Biochemist: A tryptophan near the start of the chain marks this site on our target, a bacterial flavin reductase-like domain-containing protein. We begin with a 79-residue minibinder.

Target: MVHWVYVVTTRVGEKINGMTAAWVSQVSLNPLLVMVSIAPPRYTYTLIKESGFFAVNVLTGDQVELAKRFGYKSGRKIDKFAGLEHLTAGSGTPVLPQAYAYLDLKLAHTFAAGDHTLFVGEVTEAKILHPESHPLIFKKSDFF

Starting binder: QYKKLTAKEKKDLEKFIEKMNSGEVSAKETLEYAEKIIKKHVPDKKQRKLKITVLEILGPGGDLYMNLILIYAEFQPRN

Predicted complex (target, then binder):
Amino acid sequence: MVHWVYVVTTRVGEKINGMTAAWVSQVSLNPLLVMVSIAPPRYTYTLIKESGFFAVNVLTGDQVELAKRFGYKSGRKIDKFAGLEHLTAGSGTPVLPQAYAYLDLKLAHTFAAGDHTLFVGEVTEAKILHPESHPLIFKKSDFF
Amino acid sequence: QYKKLTAKEKKDLEKFIEKMNSGEVSAKETLEYAEKIIKKHVPDKKQRKLKITVLEILGPGGDLYMNLILIYAEFQPRN
């Protein structure tokens, strides 16, 4: 079984942010719902709650450094998007143009799950950006 | 409103899930099977395309088994 690497992105006005996530899963077919598990201290958590929208970006195999950028750095003090172009999904949410694919999500539910919150979104748009590339598989050696 | 599985389709899907659990089918075969069911049973063209695209994006990332379970549950007659 493989586990891919994702970056969750969101926007409130001019504030854009994202964080690396490894726990993304479809949880309903009708309505079409996808969940992401996010720790409450993360700045991205606050922005998703405020905006009501987020995107899931599936990284490509050559984007380990991008995954580290969004996984290790705090968006409160560092603009993680500095020097990066981004696309805008239908909701207005930023999308990483170098990613393999993205899902555009409207927040439907949140559930407290101990030290994390599950953000459940309804998929409003989905696109494979680079079908010739391959998704980034999580490897412990890439990150530790 | 989604079209329900026939009795034959339900048995075929149950057998397919058993083959997945035993390792007798590939991820590609599983994806193709799930797409076939969605194409036949989701009448709205826009929703059909969106569901298939999400399946193609997330399924190979570890979701394929749960995707078949969601299909099985959704297309059952409701009580």

Structural biologist: Every binding effect and structure here is a computational prediction, not a measurement. The binder's helix 3 lies across the target's Trp4 and a hydrophobic patch including Leu32, Leu103 and Val123. Helix 4 follows the target from Ser25 to Asn30.

Biochemist: A colleague expects the binder mutations Y2Q/I57W to weaken binding. Do the predictions agree?

Structural biologist: Yes, and by a lot. The binder's Tyr2 hydrogen-bonds to the target's Asn30, and Ile57 nestles against target Ala101, Leu103 and Ile128. Tryptophan may be too bulky there, but the mutant has no reliable pose to inspect. The starting binder remains the current lead.

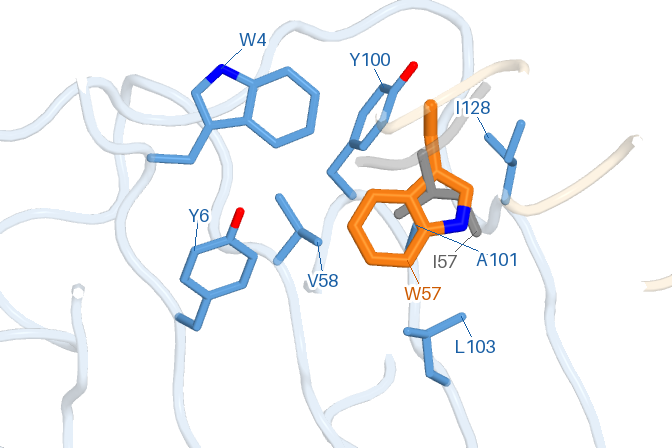
I57W near target Ala101, Leu103 and Ile128, with the old side chain gray, the new one orange and target residues blue. Here and below, any dashes link polar atoms that lie close in one sampled model; the text follows the consensus of the predictions, so the two can differ.

Biochemist: Does L50R/V54I/E74P outperform the current lead?

Structural biologist: No, it is predicted to underperform badly, with no trustworthy pose. The binder's Leu50 and Val54 normally cover target Leu32 and Val123, an awkward place for a charge. Proline could also distort helix 4 and cannot replace Glu74's hydrogen bond to target Asn30.

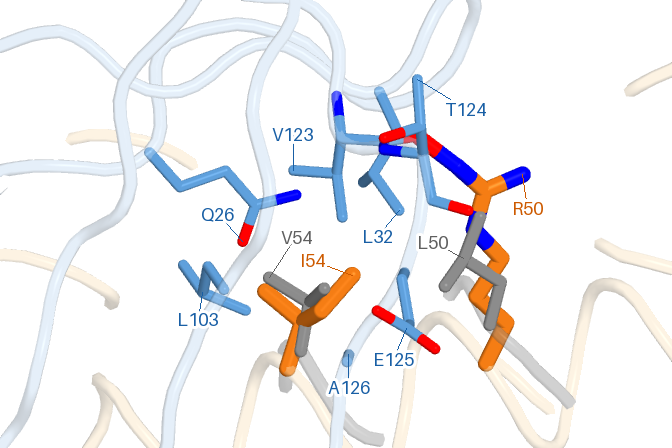
V54I and L50R near target Leu32 and Val123.

Biochemist: Is K51Y/F75Y an improvement or a regression?

Structural biologist: A predicted regression, with placement uncertain. The binder's Lys51 donates a hydrogen bond to the backbone of target Leu29, and Phe75 touches that leucine. Rigid, hydroxyl-bearing rings may fit this loop poorly.

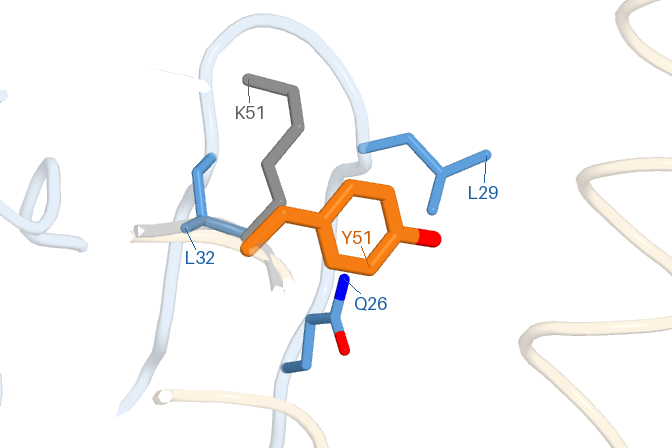
K51Y near target Leu29 and Leu32.

Biochemist: Say what K51M/L70R/E74K does to the interaction.

Structural biologist: Nothing notable; predicted binding holds, and the current lead stays. The binder's Met51 and Lys74 touch target Leu29 but lack their predecessors' hydrogen bonds, and Phe75 loses contact. Arg70 gains a hydrogen bond to the backbone of target Gln26, perhaps compensating.

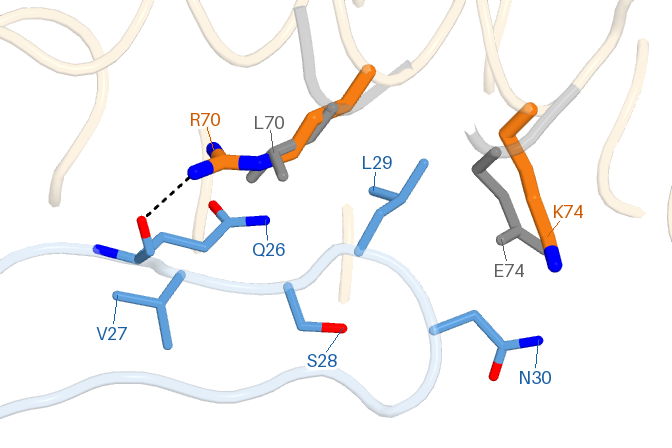
L70R and E74K along the target from Gln26 to Asn30.

Biochemist: Does P60Y/G61I/F75Y bind more poorly, as my colleague suspects?

Structural biologist: Yes, the prediction is weaker and the pose unresolved. The binder's Pro60 rests on target Trp4, with Gly61 grazing it, so larger side chains might crowd that ring.

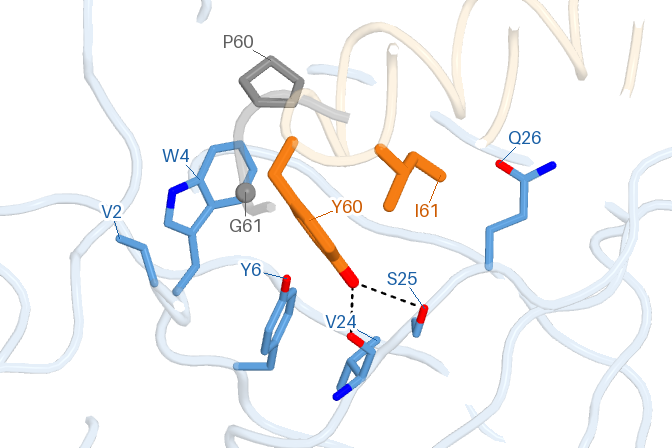
P60Y and G61I near target Trp4 and Tyr6.

Biochemist: Does L50R/L70M beat the current lead?

Structural biologist: No, it is predicted to underperform and has no dependable pose. Methionine preserves the greasy character of the binder's Leu70, which lies along target Gln26 to Ser28. I suspect Arg50 more, since it again brings charge toward target Val123, but it is never tested alone.

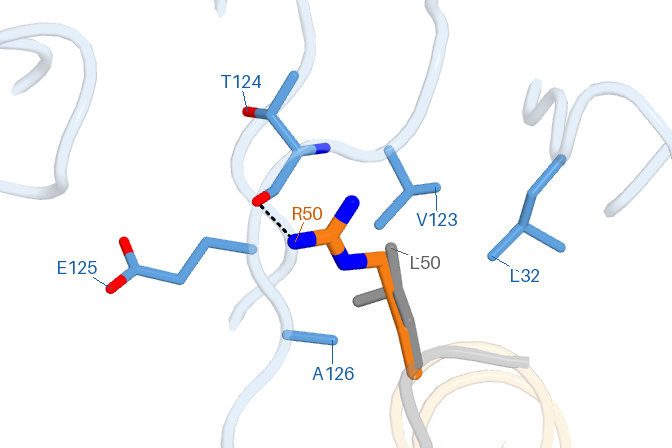
L50R near target Leu32, Val123 and Glu125.

Biochemist: Is V54W/I57M/L58I a step forward or back?

Structural biologist: Back, by prediction. These binder residues cover the hydrophobic patch, with Leu58 against target Tyr6, Val34 and Leu103. All three replacements are hydrophobic, so shape is the likelier problem, though no clear pose confirms it.

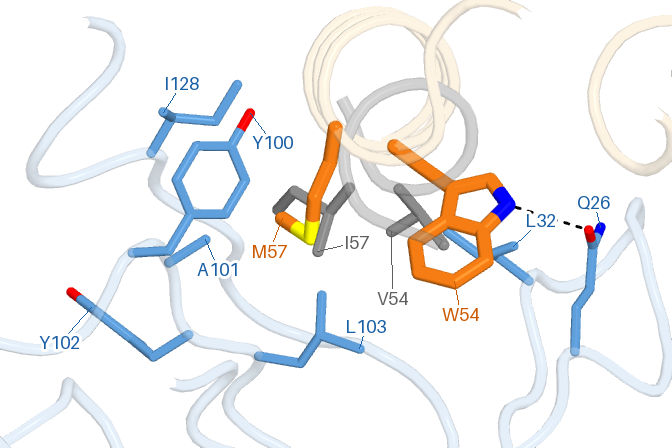
I57M and V54W near target Leu32, Leu103 and Ile128.

Biochemist: What does Y2L/G61S/M66Q do to the interaction?

Structural biologist: It tightens the predicted interaction and becomes the current lead. The binder's Ser61 packs against target Trp4, which glycine only brushed. Leu2 touches target Asn30 without tyrosine's hydrogen bond, Gln66 has no steady partner, and Glu74 and Phe75 leave target Leu29. Serine filling a small gap is plausible but unproven.

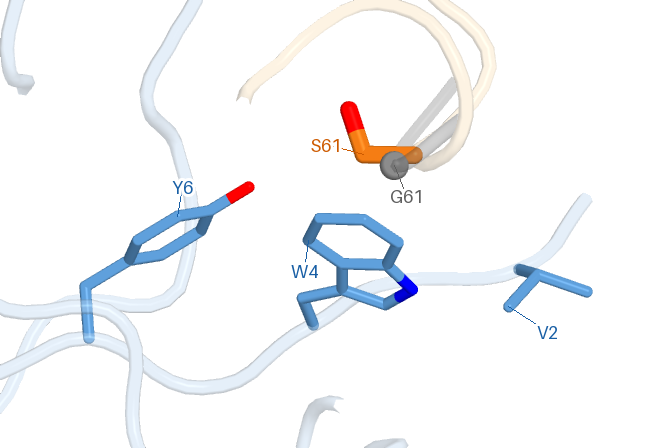
G61S near target Val2, Trp4 and Tyr6.

Biochemist: My colleague thinks L2F/I57L binds more poorly than this current lead. True?

Structural biologist: Yes, far more poorly in the prediction, with no settled pose. The binder's Leu2 meets target Asn30, while Ile57 now also reaches target Ala126. Leucine matches isoleucine in size, so branching may matter, unless Phe2 is responsible.

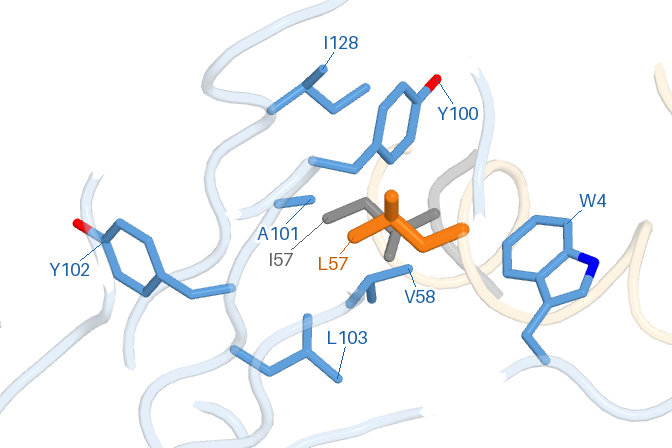
I57L near target Ala101, Leu103 and Ile128.

Biochemist: Does I57A/Q66V/E74I outperform the current lead?

Structural biologist: No, it is expected to bind less well. The binder's Ala57 only skims the patch isoleucine filled, probably leaving a gap, and neither Val66 nor Ile74 finds a steady partner. Thr53 gains contact with target Lys127 and Ile128, but Asp63 and Leu70 lose their hold on target Gln26.

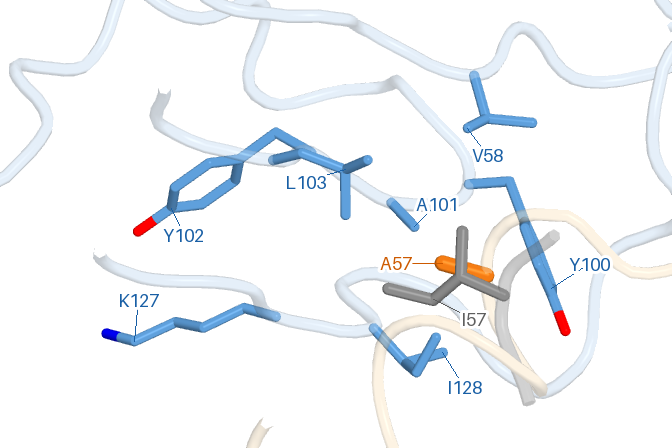
I57A near target Ala101, Leu103 and Ile128.

Biochemist: Is L2N/V54L/L58Y an improvement or a regression?

Structural biologist: A large predicted regression, without a credible pose. The binder's Val54 fits against target Leu32 and Val123, and Leu58 against target Val34 and Leu103. Enlarging both may overfill the interface, although Asn2 could contribute.

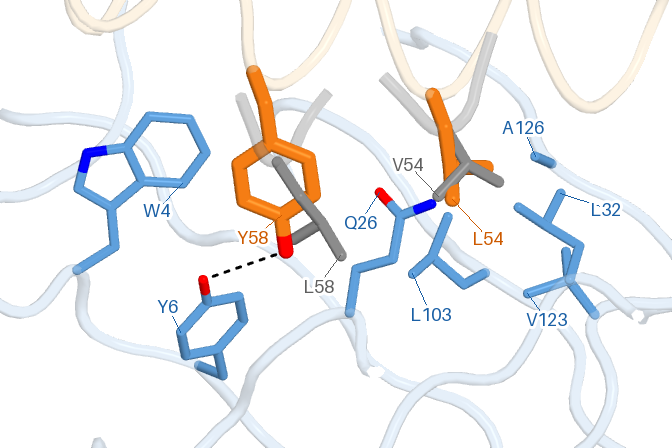
V54L and L58Y near target Tyr6, Leu32 and Leu103.

Biochemist: Say what S61P/E74M does.

Structural biologist: It loosens the predicted interaction. The binder's Pro61 still meets target Trp4, and Met74 grazes target Leu29 instead of Asn30. However, Asp63 loses its hydrogen bond to target Gln26, and Leu70 leaves target Gln26 and Val27. A second consecutive proline may shift helix 4.

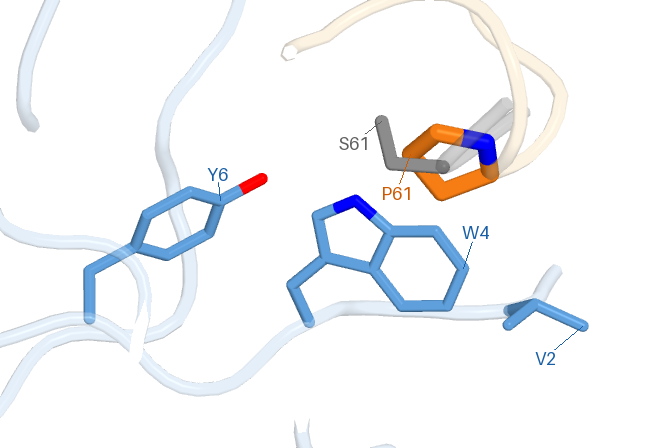
S61P near target Val2, Trp4 and Tyr6.

Biochemist: Is my colleague justified in expecting weaker binding from I57Q/P60V?

Structural biologist: Yes, predicted binding falls sharply and the pose is uncertain. Glutamine puts a polar amide where the binder's Ile57 covers hydrophobic target residues, and valine removes the proline ring from target Trp4. Either could be costly.

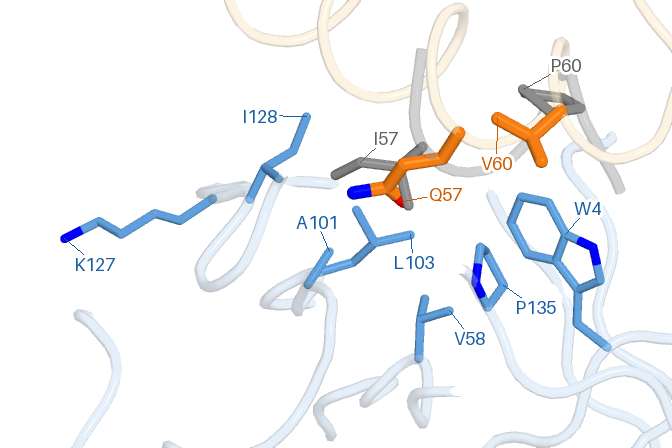
I57Q and P60V near target Trp4, Leu103 and Ile128.

Biochemist: Does D63Q/N67Q outperform the current lead?

Structural biologist: Yes, it is predicted to, and it takes over as the current lead. The binder's Gln63 trades aspartate's hydrogen bond with target Ser25 for one with the Val24 backbone, keeping the bond to the Gln26 backbone. Gln67 hydrogen-bonds to target Gln26, which asparagine hardly reached. Longer amides seem to suit this strand, even though Leu50 slips off target Leu32 and Val123.

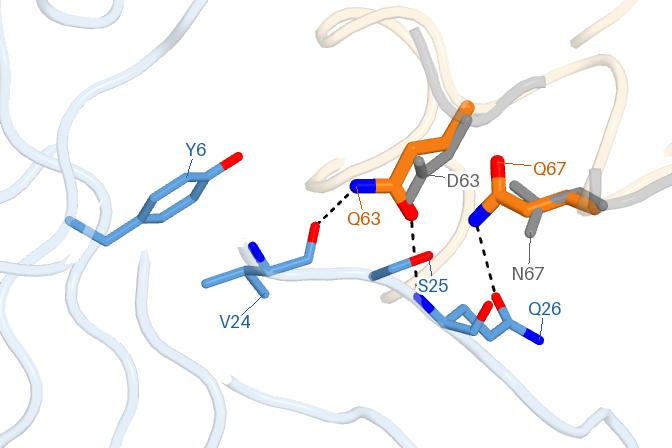
D63Q and N67Q near target Val24, Ser25 and Gln26.

Biochemist: Is Q63W/Q67S/E74N a gain or a loss?

Structural biologist: A large predicted loss. The binder's Trp63 touches target Ser25 but drops the backbone hydrogen bonds, and Ser67 seems too short to bond with target Gln26. Asn74 keeps only target Leu29. Losing that polar network probably explains much of the decline.

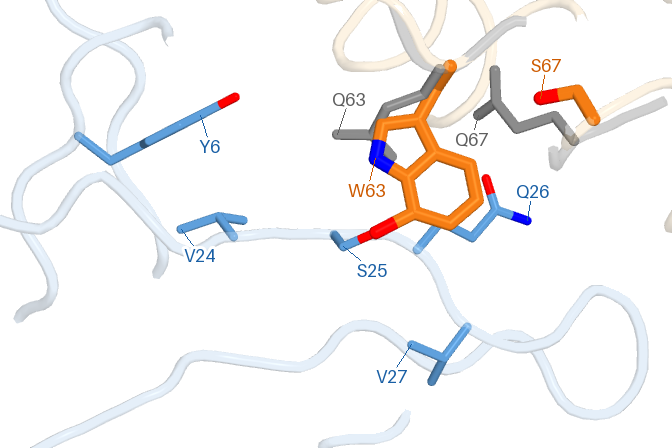
Q63W and Q67S near target Val24, Ser25 and Gln26.

Biochemist: What does L70R/I71T/E74L do to the interaction?

Structural biologist: It greatly loosens it in the prediction. These binder positions cover the target from Gln26 to Asn30, yet none of the replacements holds steady contact, and Gln63 loses its bond to target Val24. Arg70 appears in an earlier design without a net penalty, so the combination may matter, particularly losing Ile71's packing against target Leu29.

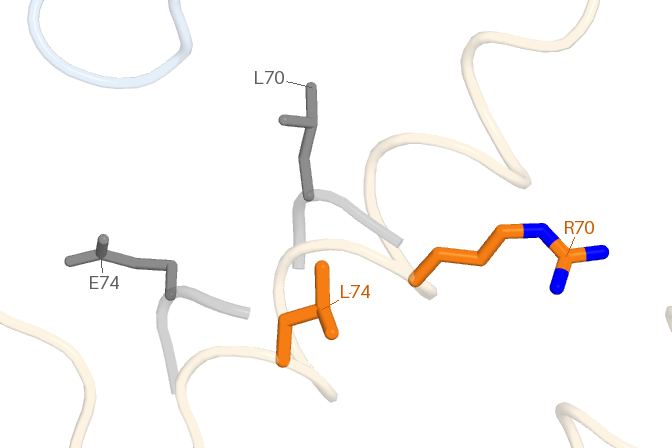
L70R and E74L, with the old binder laid onto the new pose and no target residue close enough to draw.

Biochemist: My colleague expects Y65K/L68M/E74A to bind more poorly than the current lead. Does it?

Structural biologist: No, it is predicted to bind more strongly and becomes the current lead. Binder positions 65 and 68 have no steady target contact before or after. Ala74 keeps target Leu29 but gives up Asn30, and Leu58 leaves target Leu103. The contacts do not explain this gain.

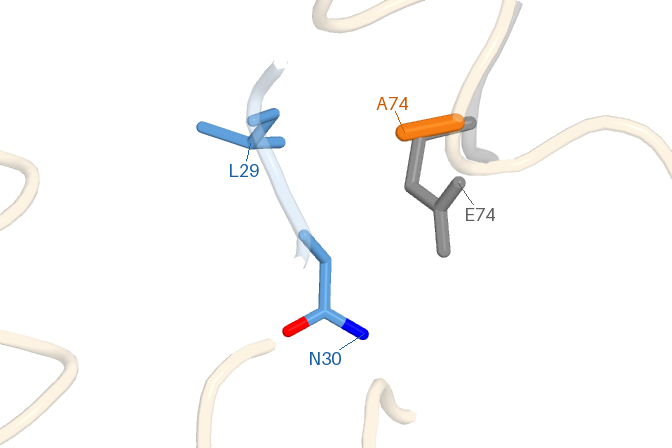
E74A near target Leu29 and Asn30.

Biochemist: Which design is best overall?

Structural biologist: That last one, carrying Y2L/G61S/D63Q/Y65K/M66Q/N67Q/L68M/E74A. Its predicted binding is far better than the starting binder's, and its interface is modelled with confidence. There the binder's Gln66 also hydrogen-bonds to target Ser25 and the Gln26 backbone.

Final binder: QLKKLTAKEKKDLEKFIEKMNSGEVSAKETLEYAEKIIKKHVPDKKQRKLKITVLEILGPSGQLKQQMILIYAAFQPRN

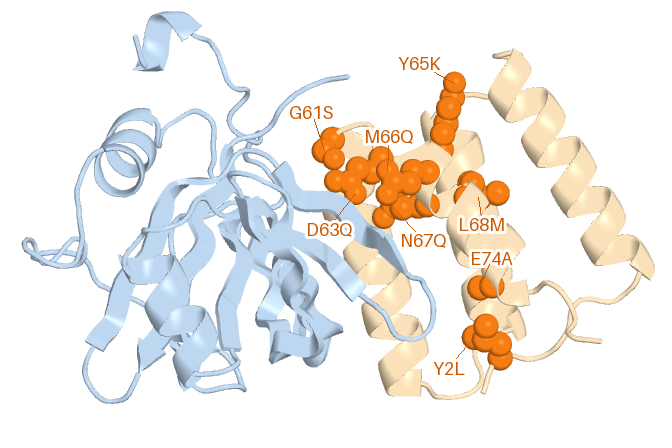
The final complex, with the target pale blue, the binder pale orange and side chains that differ from the start as orange spheres.

Biochemist: So what does this target want from a binder?

Structural biologist: The predictions favor aliphatic side chains of the right shape on helix 3: Leu50 and Val54 by target Val123, and Ile57 against target Ala101, Leu103 and Ile128. They favor compact Pro60 and Ser61 at target Trp4, and Lys51 reaching the backbone of target Leu29. On helix 4, they favor glutamines at 63, 66 and 67 hydrogen-bonding along target Val24 to Gln26, followed by hydrophobic Leu70 and Ile71. Position 74 can be as small as alanine.

Because mutations always come in groups, individual effects remain inferences. Still, the predictions argue against charge at binder position 50, larger residues at 54, replacing Ile57, bulk beside target Trp4, new prolines in these helices, and side chains at 63 and 67 that give up the hydrogen bonds to the target strand.